# Mutations in an antibody Fv directed at a Clostridium UPF0122 protein

Target, the UPF0122 protein HMPREF1092_00999 from Clostridium (possibly one domain of it): MEDRVEVSLLMDCYSPLLTEKQRNIMEMYYNEDLSLAEIAEINKTSRQAIHDVIKRCSKQLLAYENKLNLLQKSLNREEKIISILDDLKKKYSINTEEYDMLKEELEDL

Starting Fv, heavy and light chains: VH: EVKLVESGGGLVAPGGSLKLSCAASGFNVEFGMVSWVRQTPEKRLEWVAYIIFIVNRTYYPDTVKGRFTISRDNAKNTLYLQMSSLKSEDTAIYYCIRLGNNISYWGQGTTLTVSS VL: DVLMTQTPLSLPVSLGDQASISCRSSQTLLRKRGKQLFEWYLQKPGQSPKLLIYRVSKRASGVPDRFSGSGSGTDFTLKISRVEAEDLGVYYCFQLYRHPLTFGGGTKLEIK

Predicted complex (target, then binder):
Amino acid sequence: MEDRVEVSLLMDCYSPLLTEKQRNIMEMYYNEDLSLAEIAEINKTSRQAIHDVIKRCSKQLLAYENKLNLLQKSLNREEKIISILDDLKKKYSINTEEYDMLKEELEDL
Amino acid sequence: EVKLVESGGGLVAPGGSLKLSCAASGFNVEFGMVSWVRQTPEKRLEWVAYIIFIVNRTYYPDTVKGRFTISRDNAKNTLYLQMSSLKSEDTAIYYCIRLGNNISYWGQGTTLTVSS
Amino acid sequence: DVLMTQTPLSLPVSLGDQASISCRSSQTLLRKRGKQLFEWYLQKPGQSPKLLIYRVSKRASGVPDRFSGSGSGTDFTLKISRVEAEDLGVYYCFQLYRHPLTFGGGTKLEIK
């Protein structure tokens, strides 16, 4: 996976579908700032093996989105929530704190 | 390696239209995230168009929404920014950008001047 | 829109000094999981901006270890441990989490 934003978005949606080993390797690489060499040492394997796992996990995440569309649906939901809340703010004078609380609660659904 | 070359800038009257091009090499524009960022004469950086390719979703700030359209031609490995209803505040250097994992690639920029 | 406010606007230094640049966002950049999508760029005179720091604290490709990033939520900091002549230019913070994506107004690092 070459794009640092796309990986973050896909992991938000699909990391539970990865095996524990795959998830741990991906988190070490993208979230914990570990090098391939460091991850390889922890997992008692080669740098190339770790690189291959990361590449395969990235393809799996893309395949999940192609099948399930969870990221697409999440972005659509956020836009709809914002549209609804903006309309309510205009009509009922909701302050910024209330707006942000409602947005956060609705996005958790 | 990865290279981005913008073209199509120039002088345009207010209300006019212009299409910018970004020729890419070293990666496929069909995959990954690419965008347009402009730098105003005051040196402010403004993101004006953005694609998330995995969901084929485009984003624009309100300042350009409805006037600017980002698109791509995969056969030519080229990105475009179609601009219409141009205003003087659209005067800027326009950069094409590709995000990598630990690097960001920027072109040299192409200059748009909107003036009567 | 998320407003990104940088301080100072101009930072005069002597070579070898430590430098610190602040960026404050008008909305939190915290995520449910993963590191925050917050970056620092350097634009040297006559060049396009270049990525220095991504995900708050990770150095981009080829960036020396004298650059470090830190922060969370709404407050972020870039530090340069020993300023060199090649570090002079304008520094921008950037958030990639909330749409529209927004840059800070810039901090010019220059010689006293």
């Amino acid at each position: 996976m070459e794009d640092r934003v796309e990986v973050s978005l896909l992991m938000d949606c699909y990391s539970p579908l990865l095996t524990e080993k795959q998830r741990n390797i991906m988190e070490m690489y993208y979230n914990e700032d570990l090098s391939l060499a460091e991850i390889a040492e922890i997992n008692k394997t080669s740098r190339q093996a770790i690189h291959d796992v990361i590449k395969r996990c990235s393809k799996q995440l893309l395949a999940y989105e192609n099948k399930l569309n969870l990221l697409q649906k999440s972005l659509n939901r956020e836009e709809k929530i914002i549209s609804i809340l903006d309309d309510l703010k205009k009509k009922y004078s909701i302050n910024t704190e209330e707006y942000d609380m409602l947005k956060e609660e609705l996005e958790d659904l | 390696e990865v290279k981005l070359v913008e073209s199509g800038g120039g002088l345009v009257a207010p209300g006019g239209s212009l299409k910018l091009s970004c020729a890419a090499s070293g990666f496929n524009v069909e995959f990954g995230m690419v965008s347009w960022v402009r730098q105003t004469p005051e040196k402010r950086l403004e993101w004006v168009a953005y694609i998330i390719f995995i969901v084929n979703r485009t984003y624009y700030p309100d300042t350009v929404k409805g006037r600017f359209t980002i698109s791509r031609d995969n056969a030519k490995n080229t990105l475009y920014l179609q601009m219409s209803s141009l205003k003087s505040e659209d005067t800027a250097i326009y950069y094409c950008i590709r995000l990598g994992n630990n690097i960001s690639y920027w072109g040299q920029g192409t200059t748009l001047t909107v003036s009567s | 829109d998320v407003l990104m406010t940088q301080t100072p606007l101009s930072l005069p230094v002597s070579l070898g000094d430590q430098a610190s640049i602040s960026c404050r966002s008008s909305q939190t950049l915290l995520r449910k999981r993963g590191k925050q999508l917050f970056e620092w760029y350097l634009q040297k005179p006559g060049q396009s901006p270049k990525l220095l720091i991504y995900r708050v604290s990770k150095r981009a490709s080829g960036v020396p270890d004298r650059f470090s990033g830190s922060g969370s939520g709404t407050d972020f900091t870039l530090k340069i441990s020993r300023v060199e002549a090649e570090d002079l230019g304008v520094y921008y913070c950037f958030q990639l989490y909330r749409h529209p994506l927004t840059f800070g107004g810039g901090t010019k690092l220059e010689i006293k």

The site was largely helical and acidic. Heavy CDR-H2 lay against target L10, L62, L71 and L75, while heavy CDR-H3 and the light chain surrounded target R4. Numbering runs sequentially along each chain, and binder residues are marked heavy or light. All structures and binding effects described here were computed, and none was measured.

## 1. Heavy 55 and heavy 100

The first step changed V to L at heavy position 55, which rested against target L71 and Q72, and G to S at heavy position 100, whose backbone hydrogen-bonded to target R4. In the prediction, the mutant looked like a setback, and the starting Fv remained the working design. It could not be placed reliably on the target; either larger side chain may have crowded its neighbours.

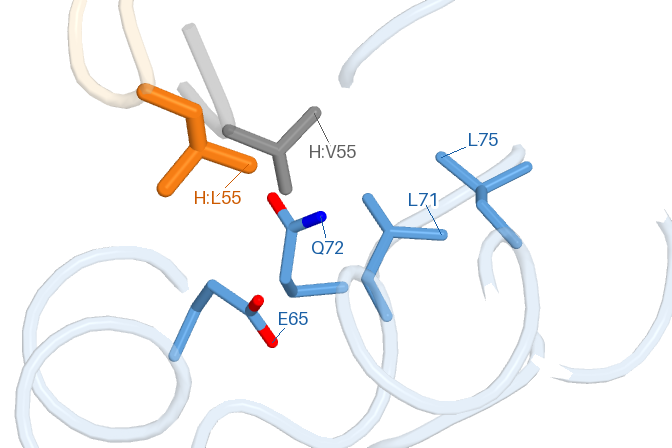
V to L at heavy position 55, overlaid on the earlier pose, with the old side chain gray, the new one orange and target E65, L71, Q72 and L75 blue. The close-ups each come from a single predicted structure, whose polar contacts are dashed; the text counts only contacts that most of the models share.

## 2. Heavy 53

This step changed F to A at heavy position 53, whose backbone hydrogen-bonded to target E6. The variant was predicted to be about as good a binder as the working design and was not adopted. The bond persisted, and light Q27 gained contact with target D100. The ring appeared dispensable, probably because the contact ran through the main chain.

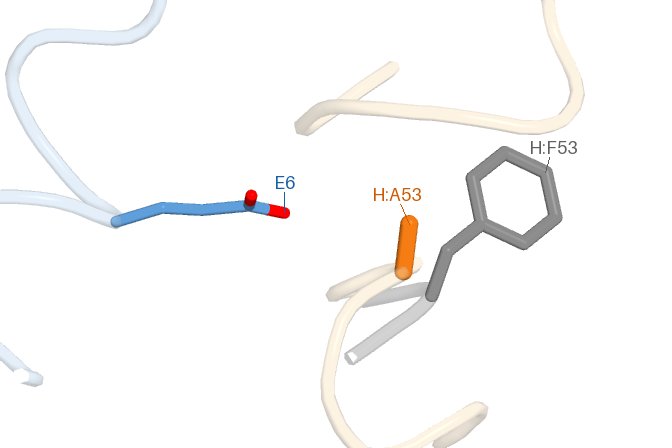
F to A at heavy position 53, beside target E6.

## 3. Heavy 55 and light 37

The mutations were V to S at heavy position 55, next to target L71 and Q72, and L to R at light position 37, which grazed target S8. With both, the Fv was expected to bind less avidly, and neither was kept. No dependable arrangement emerged. A polar serine may have suited the leucine surface poorly, although the arginine could also have been responsible.

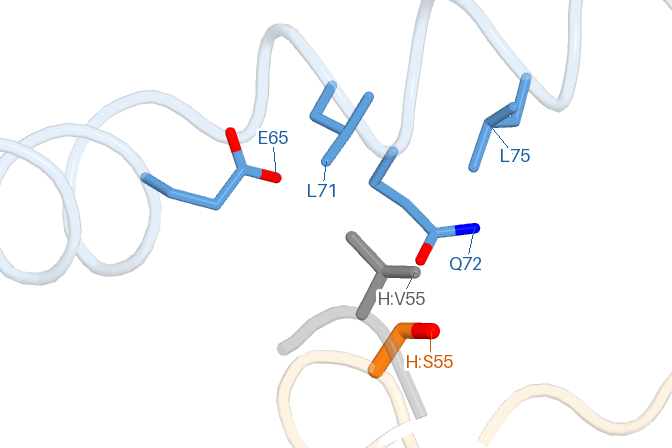
V to S at heavy position 55, overlaid on the earlier pose near target E65, L71, Q72 and L75.

## 4. Heavy 54 and heavy 98

Here I to F at heavy position 54, nestled among target E6, L10, L62 and L71, accompanied R to I at heavy position 98, which only brushed target E2. The mutant looked weaker in the calculation and was dropped. Its placement was uncertain. A rigid ring may have overfilled the space among the leucines, but that mutation was not tested alone.

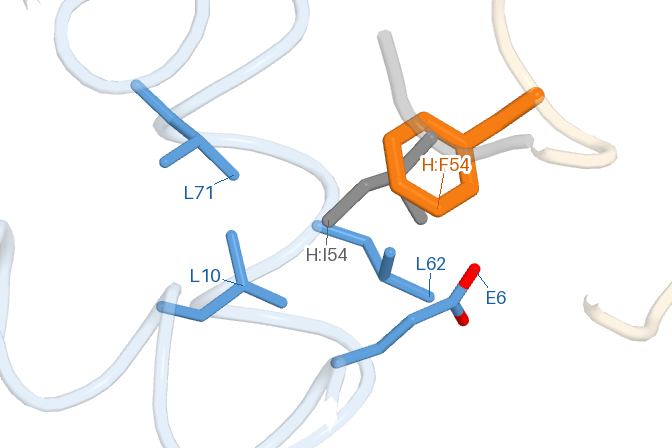
I to F at heavy position 54, overlaid on the earlier pose among target E6, L10, L62 and L71.

## 5. Heavy 101 and light 35

This step changed N to D at heavy position 101, which shared a main-chain hydrogen bond with target E2, and K to Q at light position 35, in marginal contact with target N31. The variant was predicted to be a worse binder than the working design and was discarded. Its contacts could not be assigned. Both mutations made the Fv more negative, plausibly a liability near an acidic surface.

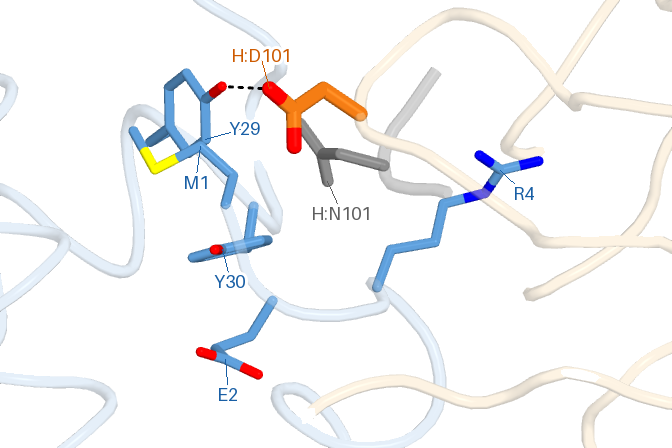
N to D at heavy position 101, near target E2, R4, Y29 and Y30.

## 6. Heavy 101 and light 35

The same residues, beside target E2 and N31 respectively, were changed from N to Q at heavy position 101 and K to R at light position 35. With these, the Fv was expected to bind more avidly, and it became the working design.

Heavy Q101 exchanged the main-chain bond for packing against target Y30, and light R35 formed a salt bridge with target E32. Heavy I52 also met target E6, and heavy R57 hydrogen-bonded to target Q72. Longer reach without added negative charge may explain the gain, though neither mutation could be credited separately.

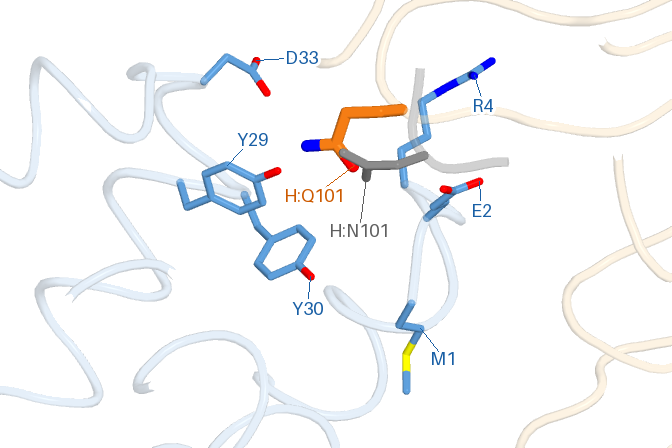
N to Q at heavy position 101, near target E2, R4, Y29, Y30 and D33.

## 7. Heavy 52

The mutation was I to L at heavy position 52, which lay against target E6. As modelled, it looked like a step backward and was not retained. Leucine kept that contact, and light R33 gained a salt bridge with target E27, so the contacts did not explain the decline.

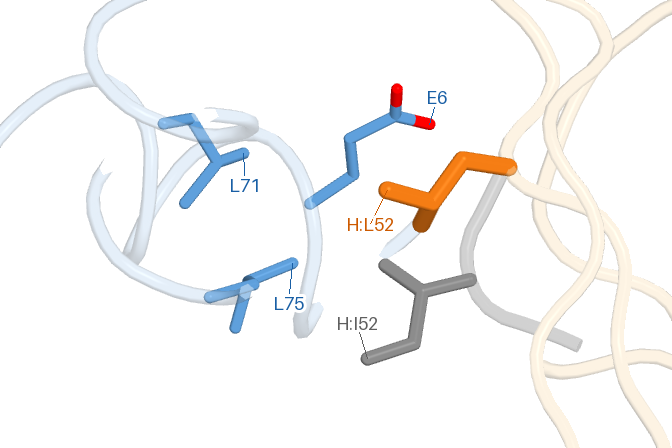
I to L at heavy position 52, with target E6, L71 and L75.

## 8. Heavy 57 and light 31

This step combined R to S at heavy position 57 with R to D at light position 31. Heavy R57 had engaged target Q72, L75 and N76 and paired with target E79; light R31 had bonded to the backbone of target S8 and paired with target D12. The variant was predicted to be a far worse binder and was rejected. No reliable complex was obtained. Removing both arginines from their acidic partners was the likely cost, perhaps compounded by repulsion of the new aspartate.

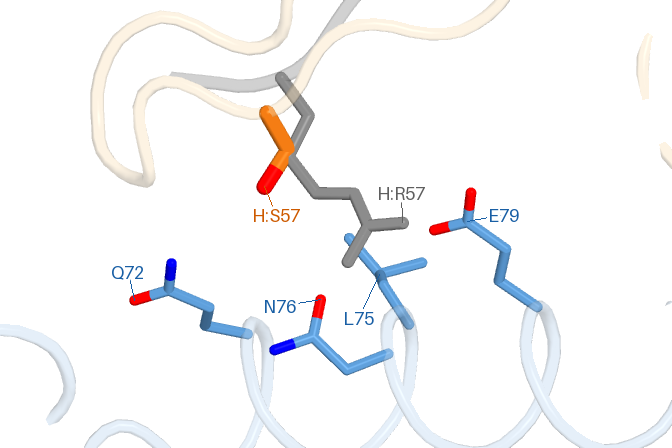
R to S at heavy position 57, with target Q72, L75, N76 and E79.

## 9. Heavy 55 and light 58

The mutations were V to A at heavy position 55, which touched target L71, Q72 and L75, and K to R at light position 58, which touched target D33. With this pair, the Fv was expected to bind less avidly, and the working design stood.

Light R58 gained a salt bridge with target D33, but heavy A55 merely skimmed target N66. Heavy F53 and I54 left target E6, heavy I54 also traded target L10 for N66, and heavy R57 engaged target E65. This suggested that CDR-H2 had slipped, possibly for want of the valine's bulk.

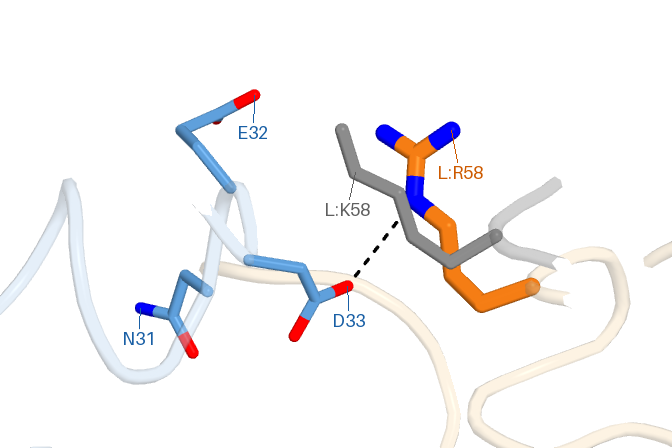
K to R at light position 58, with target N31, E32 and D33.

## 10. Heavy 54

This step changed I to V at heavy position 54, which contacted target E6, L10, L62 and L71. In the prediction, the mutant looked essentially unchanged, and isoleucine stayed. Valine lost only target L71, suggesting that a smaller branched side chain supplied most of the useful packing.

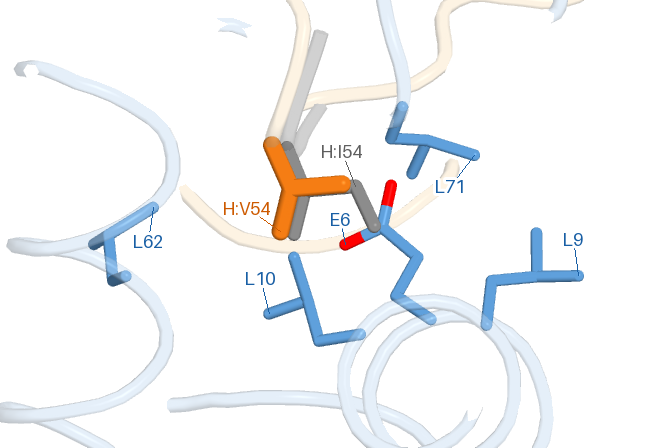
I to V at heavy position 54, among target E6, L9, L10, L62 and L71.

## 11. Light 39

The mutation was E to Y at light position 39, the salt-bridge partner of target R4. The variant was computed to be a far worse binder than the working design and was discarded. It had no trustworthy placement. A neutral, bulky ring probably could neither balance the arginine's charge nor fit beside it.

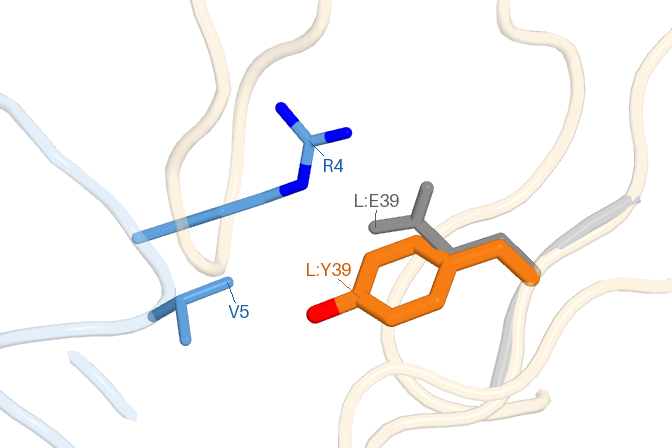
E to Y at light position 39, overlaid on the earlier pose near target R4 and V5.

## 12. Heavy 29 and heavy 33

Here V to S at heavy position 29, which had no consistent target contact, accompanied M to F at heavy position 33, which touched target E6 and made a backbone hydrogen bond to target D3. With both, the Fv was expected to bind far more avidly, and they were carried forward.

Heavy F33 lay against target V5 and made backbone bonds to target D3 and E6, while nearby heavy F31 settled onto target E2, E6 and L10. Light R31 lost its bond to target S8, and light L96 left target V5. CDR-H1 seemed to have seated more closely. Heavy S29 still made no lasting contact but could have helped reshape the loop.

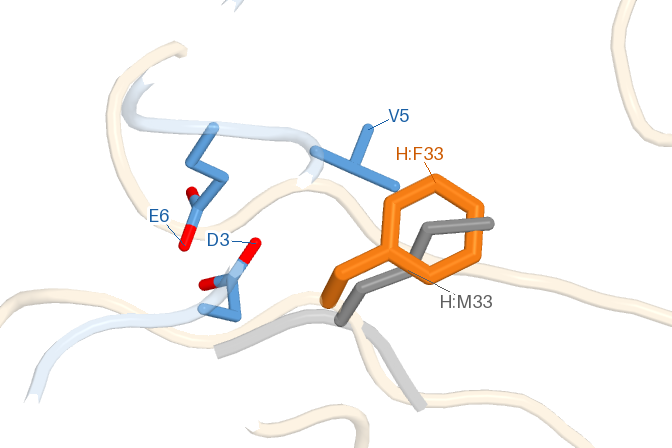
M to F at heavy position 33, with target D3, V5 and E6.

## 13. Heavy 32 and light 33

This step changed G to K at heavy position 32, whose backbone bonded to target E6, and R to D at light position 33, which scarcely reached target D12. The mutant looked like a large predicted loss and was dropped. Its binding geometry was unresolved. Lysine may have obstructed the loop's close approach, and aspartate may have been repelled by target D12.

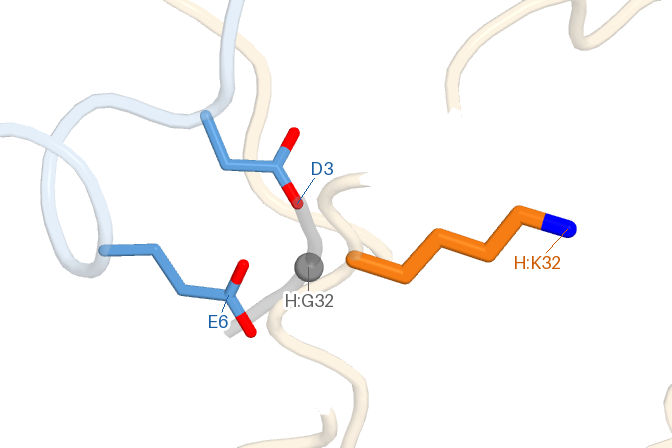
G to K at heavy position 32, with target D3 and E6.

## 14. Heavy 99

The mutation was L to Y at heavy position 99, which rested on target R4 and V5. The variant was predicted to be a better binder than the working design and replaced it. Tyrosine kept both contacts, while heavy S104 lost its hydrogen bond to target R4 and light R31 its salt bridge with target D12. An aromatic face may have suited the target arginine better, although the contacts alone did not explain the gain.

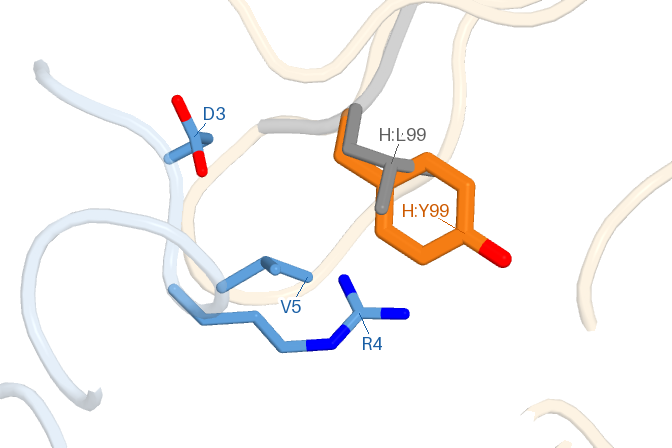
L to Y at heavy position 99, with target D3, R4 and V5.

## 15. Heavy 101 and light 32

This step combined Q to Y at heavy position 101 with K to N at light position 32. Heavy Q101 had lain against target Y29 and Y30, hydrogen-bonding to target D33 and the Y29 backbone; light K32 had touched target E104 and paired with target D108. With these mutations, the Fv was expected to bind far less avidly, and neither was kept.

Heavy Y101 retained target Y30 and made a main-chain bond to target E2, while light N32 hardly reached target D108. Light Y54 left target D33. The bonds lost in step 14 returned, and light R55 bonded to target N31, but these apparently could not replace the glutamine's hydrogen bonds and the lysine's charge.

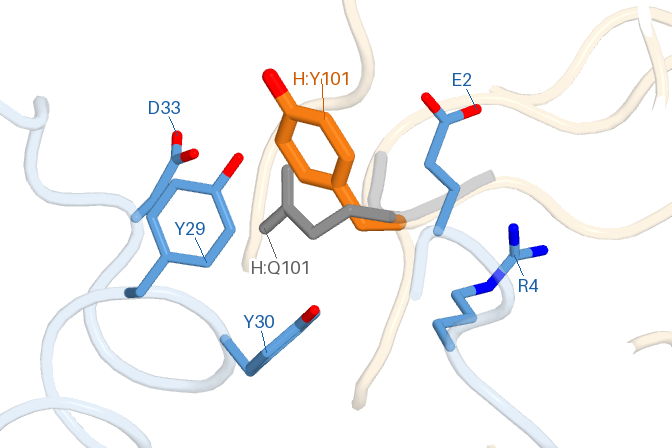
Q to Y at heavy position 101, with target E2, R4, Y29, Y30 and D33.

## 16. Heavy 103

The mutation was I to G at heavy position 103, whose backbone hydrogen-bonded to target R4. As modelled, the mutant looked weaker and was set aside. The bond survived, so the contacts offered no explanation; glycine may have left CDR-H3 too flexible.

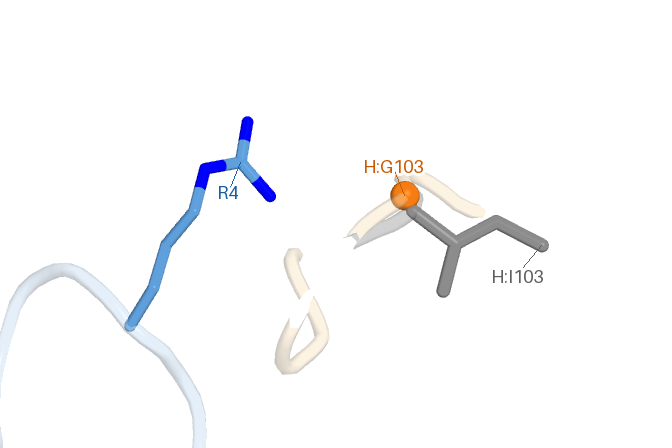
I to G at heavy position 103, beside target R4.

## 17. Heavy 32 and heavy 103

This step changed G to P at heavy position 32 and I to M at heavy position 103, whose backbones bonded to target E6 and R4 respectively. The variant was predicted to be a far worse binder and was rejected. It could not be positioned with confidence. Proline lacks an amide hydrogen and restricts the backbone, which may have disrupted CDR-H1, although methionine's share was unknown.

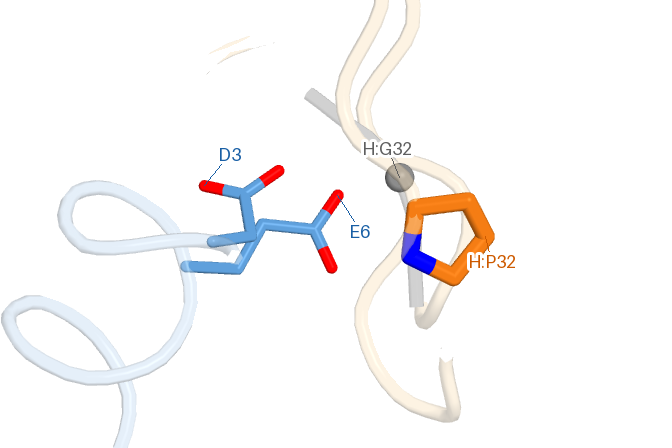
G to P at heavy position 32, with target D3 and E6.

## 18. Light 58

The mutation was K to D at light position 58, which touched target D33. With it, the Fv was expected to bind much as before, and lysine was retained. The aspartate sat near the like charge of target D33, and light Y54 lost contact with that residue. Solvent may have screened the repulsion.

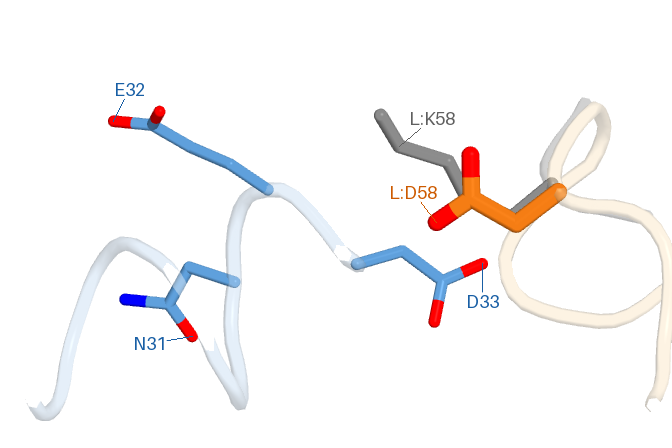
K to D at light position 58, with target N31, E32 and D33.

## The resulting design

The best design came from step 14 and was predicted to bind far better than the starting Fv, in a confidently modelled complex. It carried heavy S29, F33, Y99 and Q101 and light R35.

Final sequence: VH: EVKLVESGGGLVAPGGSLKLSCAASGFNSEFGFVSWVRQTPEKRLEWVAYIIFIVNRTYYPDTVKGRFTISRDNAKNTLYLQMSSLKSEDTAIYYCIRYGQNISYWGQGTTLTVSS VL: DVLMTQTPLSLPVSLGDQASISCRSSQTLLRKRGRQLFEWYLQKPGQSPKLLIYRVSKRASGVPDRFSGSGSGTDFTLKISRVEAEDLGVYYCFQLYRHPLTFGGGTKLEIK

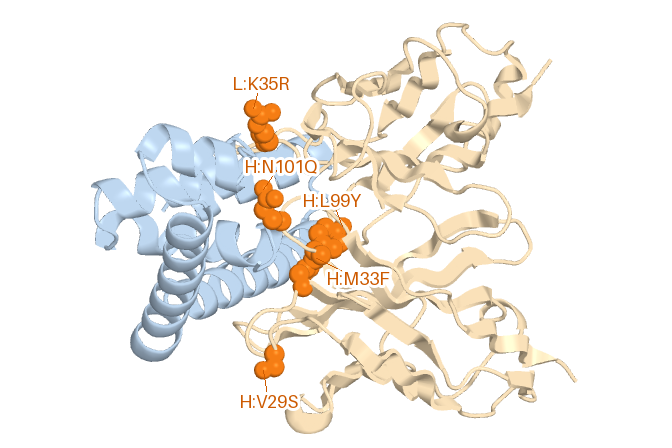
The whole final complex, with the target pale blue, the binder pale orange and side chains differing from the start shown as orange spheres.

## What the predictions favored

The predictions favored close enclosure of target D3 to E6. Around target R4, this meant an acidic side chain at light 39, tyrosine over leucine at heavy 99, and backbone hydrogen bonds from heavy G100 and I103. Around target V5 and E6, it meant aromatic heavy F31 and F33 flanking a glycine at heavy 32.

The target's leucine patch was best matched by compact, branched side chains: isoleucine or valine at heavy 54 and valine at heavy 55, with isoleucine nearby at heavy 52. Long polar or basic residues suited the acidic surroundings, notably heavy Q101, heavy R57 and light K32. Heavy 53 tolerated alanine and light 58 a charge reversal.

The predictions argued most directly against tyrosine at light 39, leucine at heavy 52 and glycine at heavy 103. Paired mutations, which left individual effects uncertain, also argued against replacing heavy G32 or V55, placing rings at heavy 54 or 101, and removing positive charges that faced the target's acids.